Mutations in a nanobody directed at L-rhamnose mutarotase

The target was L-rhamnose mutarotase from Blautia.

Target sequence: MKRFGEVIKVKPEKFEEYKKLHNEIWPSIVQKQKEANMQNFTIFYRDGYLFKYFEYVGDNYEEDMKKLAADEENKRWLTFTDPCQEPVETAGEQEWWAPMENIFHIL

Starting nanobody, numbered sequentially along the chain: QVQLQESGGGLVQAGGSLRLSCAASGSDISNYLTTWYRQAPGKQREWVATMLISGRLFYASSVEGRFTLSRDNAKNTVYLQMNSLKPEDTAVYYCNLLRGPRDYWGQGTQVTVSS

This is the structural model for those sequences.
């Protein structure tokens, strides 16, 4: 199992739209994330930032992420959510969500 | 209405290179998620590569390291640079633009790689 924490900004004028999208999340997106071996996928909000946490329980993360990226429903979903977001200032050039360092965990 | 024109296909020997173009008119291509697909005779359409609206790039394992997506906003065009081509890359290549309920396709461009 691997634990991921990531951060991005949400555009202030898009935050209510972003929340509504997730309140009305498509069942197919939930299923596709499960098929990609993701669990406990959670997004927190504070002060203009979105904080994503999820766990990966698969055997090949790169292949699972490629399958997710190729999925027609997942691609269409991201065309609704990506325009609501903007990367944090410290995000790398190839990053949208910026990874956060995992500094502490207790079982 | 968005219109797409693919170009850059042709006949090339194995190991060669081609650059495919997907030129859009009627809308700014940077507002869309762009995907290249390919379809060989008798086979189902295969995902090749995607550029998200965010600009993040994803490639099928069969082409990663050999194919590169890029975008030229001034020309309103997305490119697929295909290097180290193999006979199994032979297919009609299609460009797709996606945003919300909107889905646009080009007519395709033939790529043939001879052994």
């Amino acid at each position: 199992m691997k634990r991921f924490g990531e951060v991005i900004k949400v555009k202030p004028e898009k935050f209510e739209e972003y929340k509504k999208l997730h309140n009305e999340i498509w069942p197919s997106i939930v299923q596709k994330q499960k098929e990609a071996n993701m669990q406990n996928f959670t997004i927190f909000y504070r002060d203009g930032y979105l904080f994503k946490y999820f766990e990966y329980v698969g055997d090949n993360y790169e292949e699972d992420m490629k399958k997710l990226a190729a999925d027609e429903e997942n691609k269409r979903w991201l065309t609704f959510t990506d325009p609501c977001q903007e990367p944090v200032e410290t995000a790398g050039e190839q990053e949208w969500w910026a990874p956060m360092e995992n500094i502490f965990h207790i079982l | 209405q968005v219109q797409l024109q693919e170009s850059g296909g042709g006949l090339v020997q194995a190991g060669g290179s081609l650059r495919l173009s997907c030129a859009a008119s009627g809308s700014d291509i940077s507002n869309y998620l762009t995907t290249w697909y390919r379809q060989a005779p008798g086979k189902q359409r295969e995902w090749v590569a995607t550029m998200l609206i965010s600009g993040r790039l994803f490639y099928a394992s069969s082409v990663e390291g050999r194919f590169t997506l890029s975008r030229d906003n001034a020309k309103n065009t997305v490119y697929l640079q295909m290097n180290s081509l193999k006979p199994e890359d032979t297919a009609v290549y299609y460009c797709n633009l996606l945003r919300g309920p909107r889905d646009y396709w080009g007519q395709g461009t033939q790529v043939t790689v001879s052994s």

All structures and binding outcomes described here were computed, not measured.

1. Mutating nanobody Pro101 to Ser greatly weakened predicted binding relative to the starting baseline. This CDR3 proline had rested against target Phe80, and the serine variant could not be placed reliably. Proline's ring probably supplied both a nonpolar surface and a restraint on the loop.

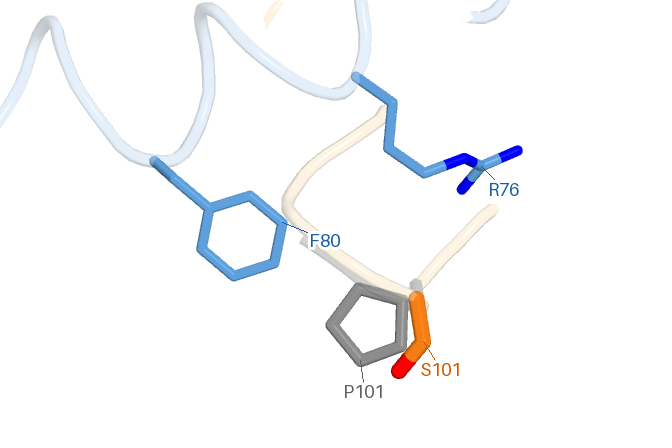
Pro101 to Ser is shown near Arg76 and Phe80, with the old side chain gray, the new one orange and target residues blue. Here and below, any dashes link polar atoms that lie close in one sampled model; the text follows the consensus of the predictions, so the two can differ.

2. With Tyr59 to Ser in CDR2, predicted affinity diminished. Both residues only grazed target Lys66, but nanobody Glu64 now lay near target Glu62. Losing the ring may have allowed a shift that brought these like charges together.

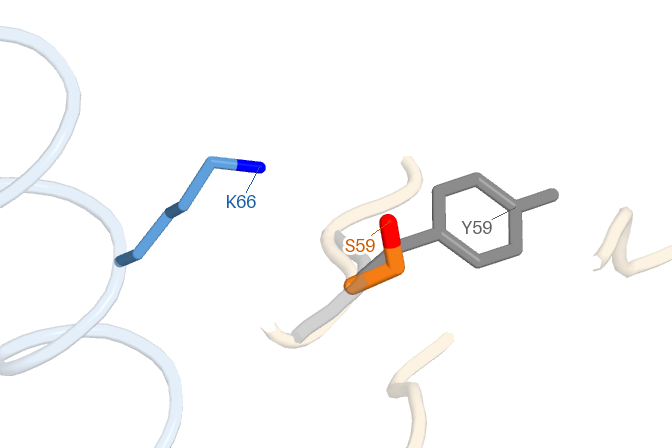
Tyr59 to Ser is shown beside target Lys66.

3. For Thr34 to Val with Arg99 to Tyr, the prediction was a gain of affinity, and the pair entered the baseline. CDR1 position 34 had no steady target contact in either form. In CDR3, arginine had packed against target Pro83, whereas tyrosine only brushed Thr79 and Pro83. The contacts did not explain the gain, and neither mutation could be credited alone.

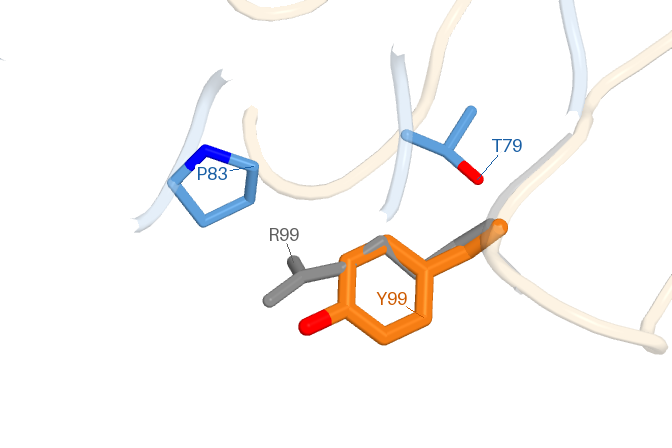
Arg99 to Tyr is shown near target Thr79 and Pro83.

4. Changing Tyr99 to Phe weakened predicted binding. Phenylalanine sat more firmly on target Thr79 but lost the light touch on Pro83. The result suggested a role for the tyrosine hydroxyl, although no hydrogen bond to the target was seen.

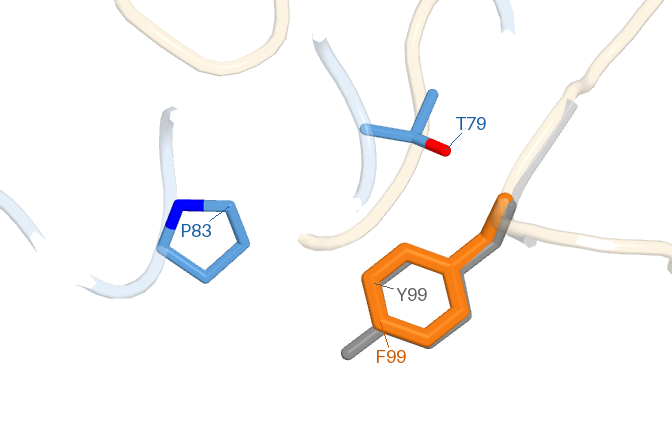
Tyr99 to Phe is shown near target Thr79 and Pro83.

5. With Ile53 to Leu, predicted affinity improved, and this candidate became the baseline. The CDR2 residue kept its contact with target Thr79 and added Pro83. Leucine branches farther from the backbone, which plausibly let the same nonpolar volume cover both residues.

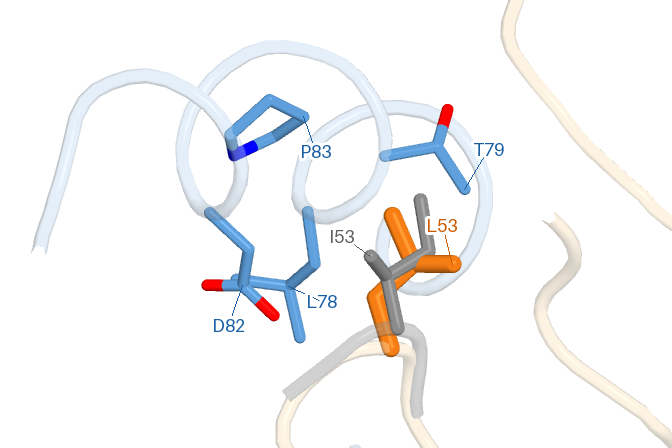
Ile53 to Leu is shown with target Leu78, Thr79, Asp82 and Pro83.

6. For Tyr99 to Ile, the prediction was a large loss of affinity. Isoleucine still skimmed target Thr79 but no longer reached Pro83. So small a contact change hardly explained the loss, though hydrophobicity alone was apparently no substitute for tyrosine.

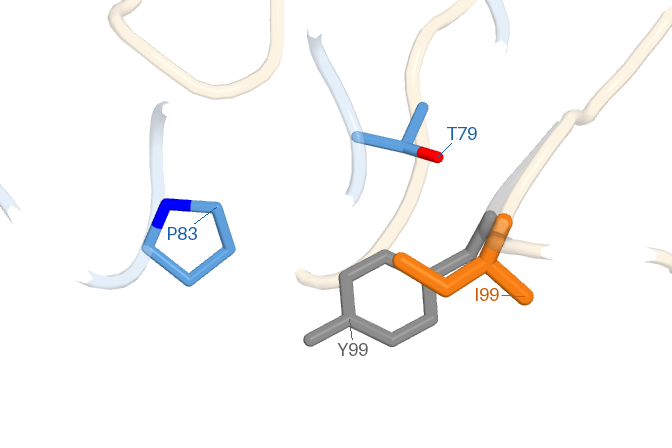
Tyr99 to Ile is shown near target Thr79 and Pro83.

7. Combining Gly100 to Ala with Pro101 to Arg sharply weakened predicted binding. The glycine backbone had hydrogen-bonded to target Arg76 and Thr79, while the proline lightly touched Arg76 and Phe80. No dependable complex emerged. Replacing both residues may have reshaped CDR3, but their effects could not be separated here.

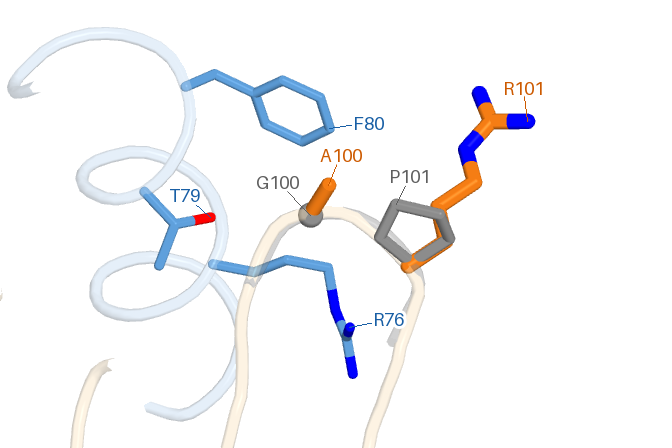
Gly100 to Ala and Pro101 to Arg are overlaid on the earlier pose near target Arg76, Thr79 and Phe80.

8. With Leu33 to Gln in CDR1, predicted affinity fell far below the baseline. Leucine had lain against Lys75 and Thr79 on a target helix, and the variant's placement was uncertain. A polar amide probably made a poor partner for the lysine's hydrocarbon stem and the threonine's methyl group.

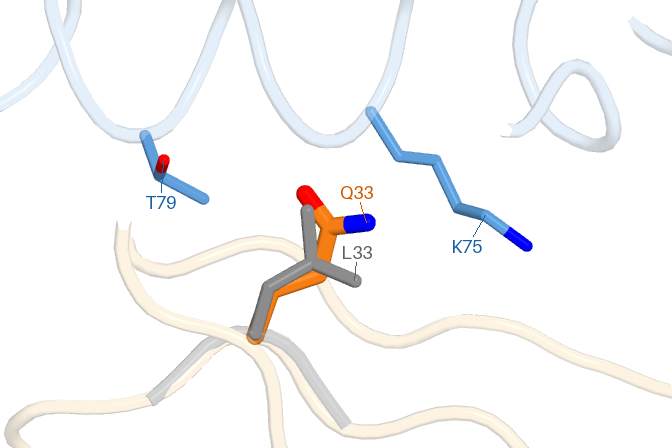
Leu33 to Gln is overlaid on the earlier pose beside target Lys75 and Thr79.

9. For Leu52 to Arg in CDR2, the prediction was essentially unchanged affinity, and leucine stayed. Arginine preserved the packing on target Leu78 and formed a salt bridge with Asp82, while nanobody Arg56 gained a hydrogen bond to the backbone of target Gln94. The cost of stripping water from these polar groups may have cancelled their benefit.

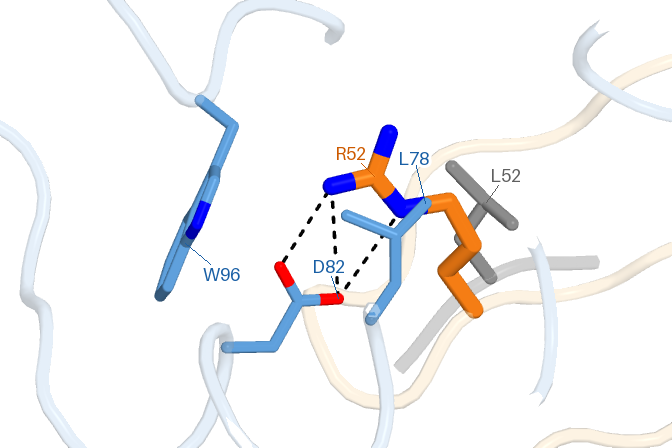
Leu52 to Arg is shown with target Leu78, Asp82 and Trp96.

10. Mutating Gly100 to Ala on its own greatly weakened predicted binding. Alanine packed against target Arg76 and Phe80 and kept the backbone hydrogen bond to Thr79, but lost the one to Arg76. Even a methyl group seemed enough to disturb the loop's close approach.

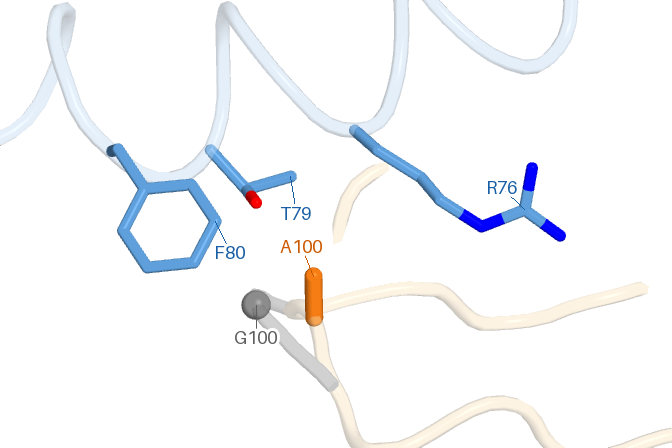
Gly100 to Ala is shown with target Arg76, Thr79 and Phe80.

11. With Leu98 to Val in CDR3, predicted affinity dropped steeply. Leucine had bridged target Lys75, Arg76 and Thr79, and the variant had no well-defined binding mode. Valine, though also nonpolar, was probably too short to span them.

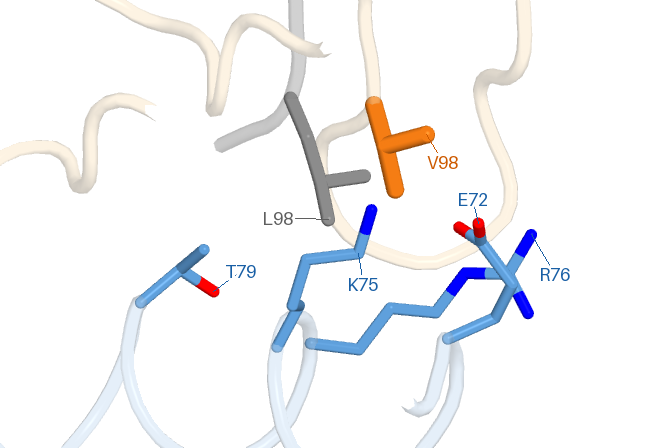
Leu98 to Val is shown with target Glu72, Lys75, Arg76 and Thr79.

12. For Thr50 to Tyr in CDR2, the prediction was a large loss of affinity. Threonine had made only glancing contact with target Ala69 and Lys75, yet the tyrosine variant could not be docked with confidence. The space there was probably too narrow for a ring.

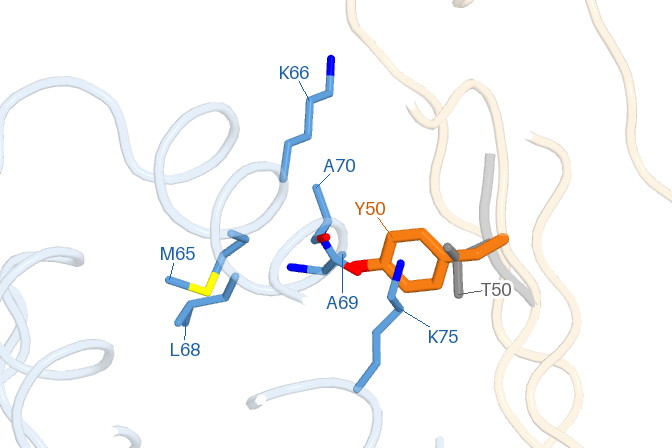
Thr50 to Tyr is overlaid on the earlier pose near target residues including Ala69, Ala70 and Lys75.

13. Pairing Thr35 to Glu with Tyr59 to Phe strongly weakened predicted binding. CDR1 Thr35 had grazed target Lys75, and Tyr59 had grazed Lys66. Glutamate might have complemented Lys75, but no reliable complex was obtained, and the loss could not be assigned to either mutation.

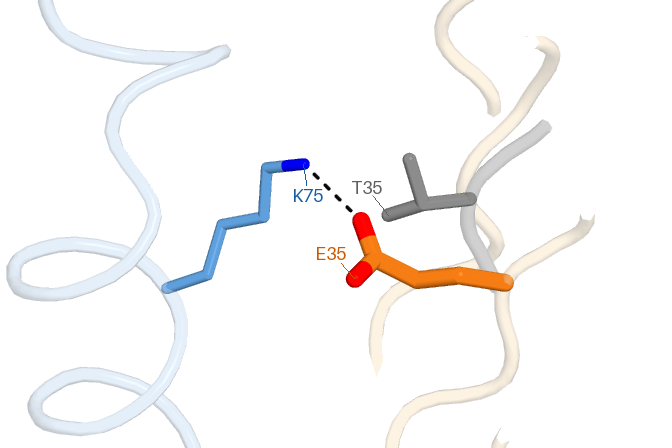
Thr35 to Glu is shown beside target Lys75.

14. With Ser54 to Phe and Leu98 to Trp, predicted affinity diminished severely. CDR2 Ser54 had rested on target Trp96, and Leu98 on Lys75, Arg76 and Thr79. The variant's position was unresolved, and either bulky ring could have crowded the interface.

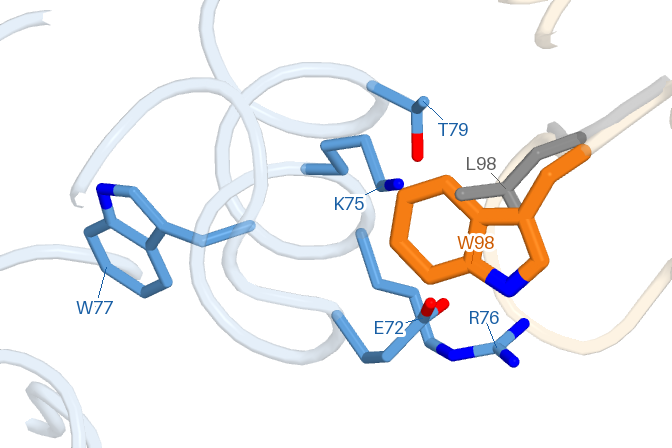
Leu98 to Trp is overlaid on the earlier pose near target residues including Lys75, Arg76 and Thr79.

15. For Leu52 to Phe, the prediction was a gain of affinity, and the mutation joined the baseline. Phenylalanine retained target Leu78 and also reached Ala69 and Lys75. Its broad ring apparently covered nonpolar surface that neither leucine nor arginine had used.

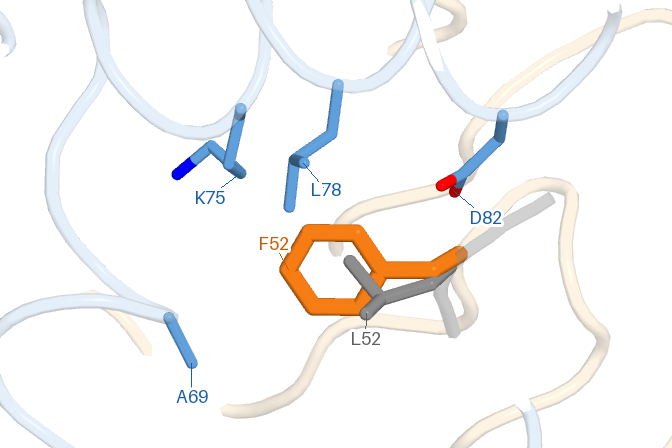
Leu52 to Phe is shown with target Ala69, Lys75, Leu78 and Asp82.

16. Changing Thr35 to Leu greatly weakened predicted binding. The threonine's light contact with target Lys75 gave way to an uncertain complex. Together with the glutamate candidate, this suggested little room for a longer side chain, whether charged or nonpolar.

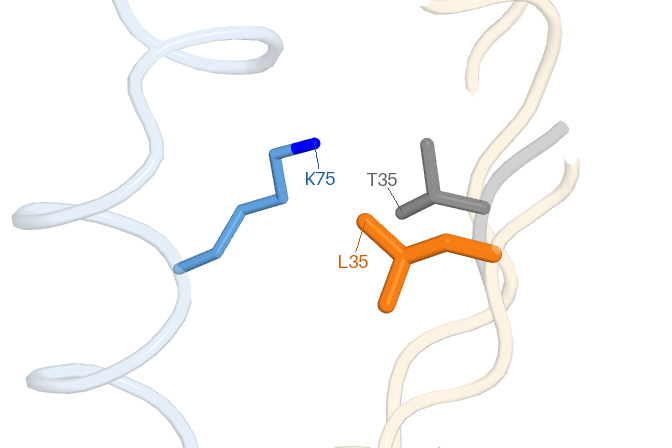
Thr35 to Leu is shown beside target Lys75.

17. With Leu57 to Tyr and Leu98 to Trp, predicted affinity fell far short of the baseline. CDR2 Leu57 had hydrogen-bonded through its backbone to target Gln94, and Leu98 had packed across Lys75, Arg76 and Thr79. Neither Trp98 candidate gave a trustworthy complex, which cast suspicion on the tryptophan, although it was never tested alone.

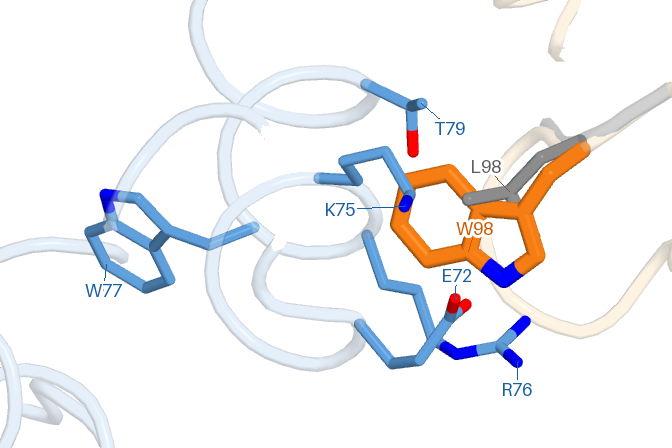
Leu98 to Trp is overlaid on the earlier pose near target Glu72, Lys75, Arg76, Trp77 and Thr79.

18. For Ser54 to Asn with Gly100 to Asp, the prediction was a loss of affinity. Asparagine kept target Trp96 and added packing and a hydrogen bond with Asp82. Aspartate packed on target Arg76 and Phe80 and made a salt bridge with Arg76. Like alanine, however, it kept the backbone bond to Thr79 and lost that to Arg76, which may have outweighed the additions; the two mutations were not separated.

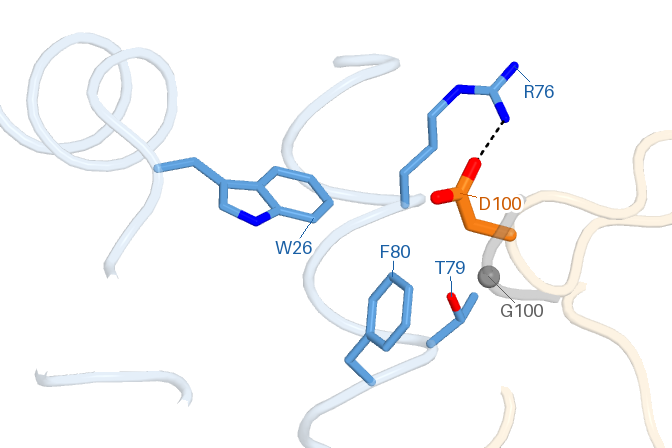
Gly100 to Asp is shown with target Trp26, Arg76, Thr79 and Phe80.

The best design was candidate 15, which carried Thr34 to Val, Leu52 to Phe, Ile53 to Leu and Arg99 to Tyr. It had a confidently modelled interface and was predicted to bind far better than the starting nanobody.

Final sequence: QVQLQESGGGLVQAGGSLRLSCAASGSDISNYLVTWYRQAPGKQREWVATMFLSGRLFYASSVEGRFTLSRDNAKNTVYLQMNSLKPEDTAVYYCNLLYGPRDYWGQGTQVTVSS

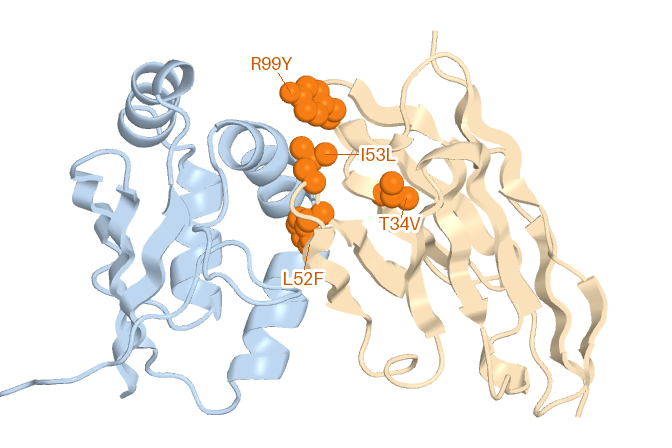
The final complex is shown with the target pale blue, the nanobody pale orange and the mutated side chains as orange spheres.

On this target, the predictions favored closely fitted nonpolar side chains over the helical surface around Lys75, Leu78, Thr79 and Pro83: leucine at nanobody positions 33, 53 and 98, and phenylalanine at 52. In CDR3 they favored Tyr99, Pro101 and Gly100, whose backbone bonded to target Arg76 and Thr79. Small threonines were preferred at nanobody positions 35 and 50, and tyrosine over serine at 59.

Untested polar contacts persisted from the start: nanobody Tyr37 with target Glu72 and Lys75, Ser61 with Glu63 and Lys66, Glu64 with Lys66, and Asp103 with Arg76. The predictions argued against bulk at nanobody positions 35 and 50, a side chain at 100, an amide at 33 and shortening Leu98. Neither candidate that added a salt bridge improved predicted binding.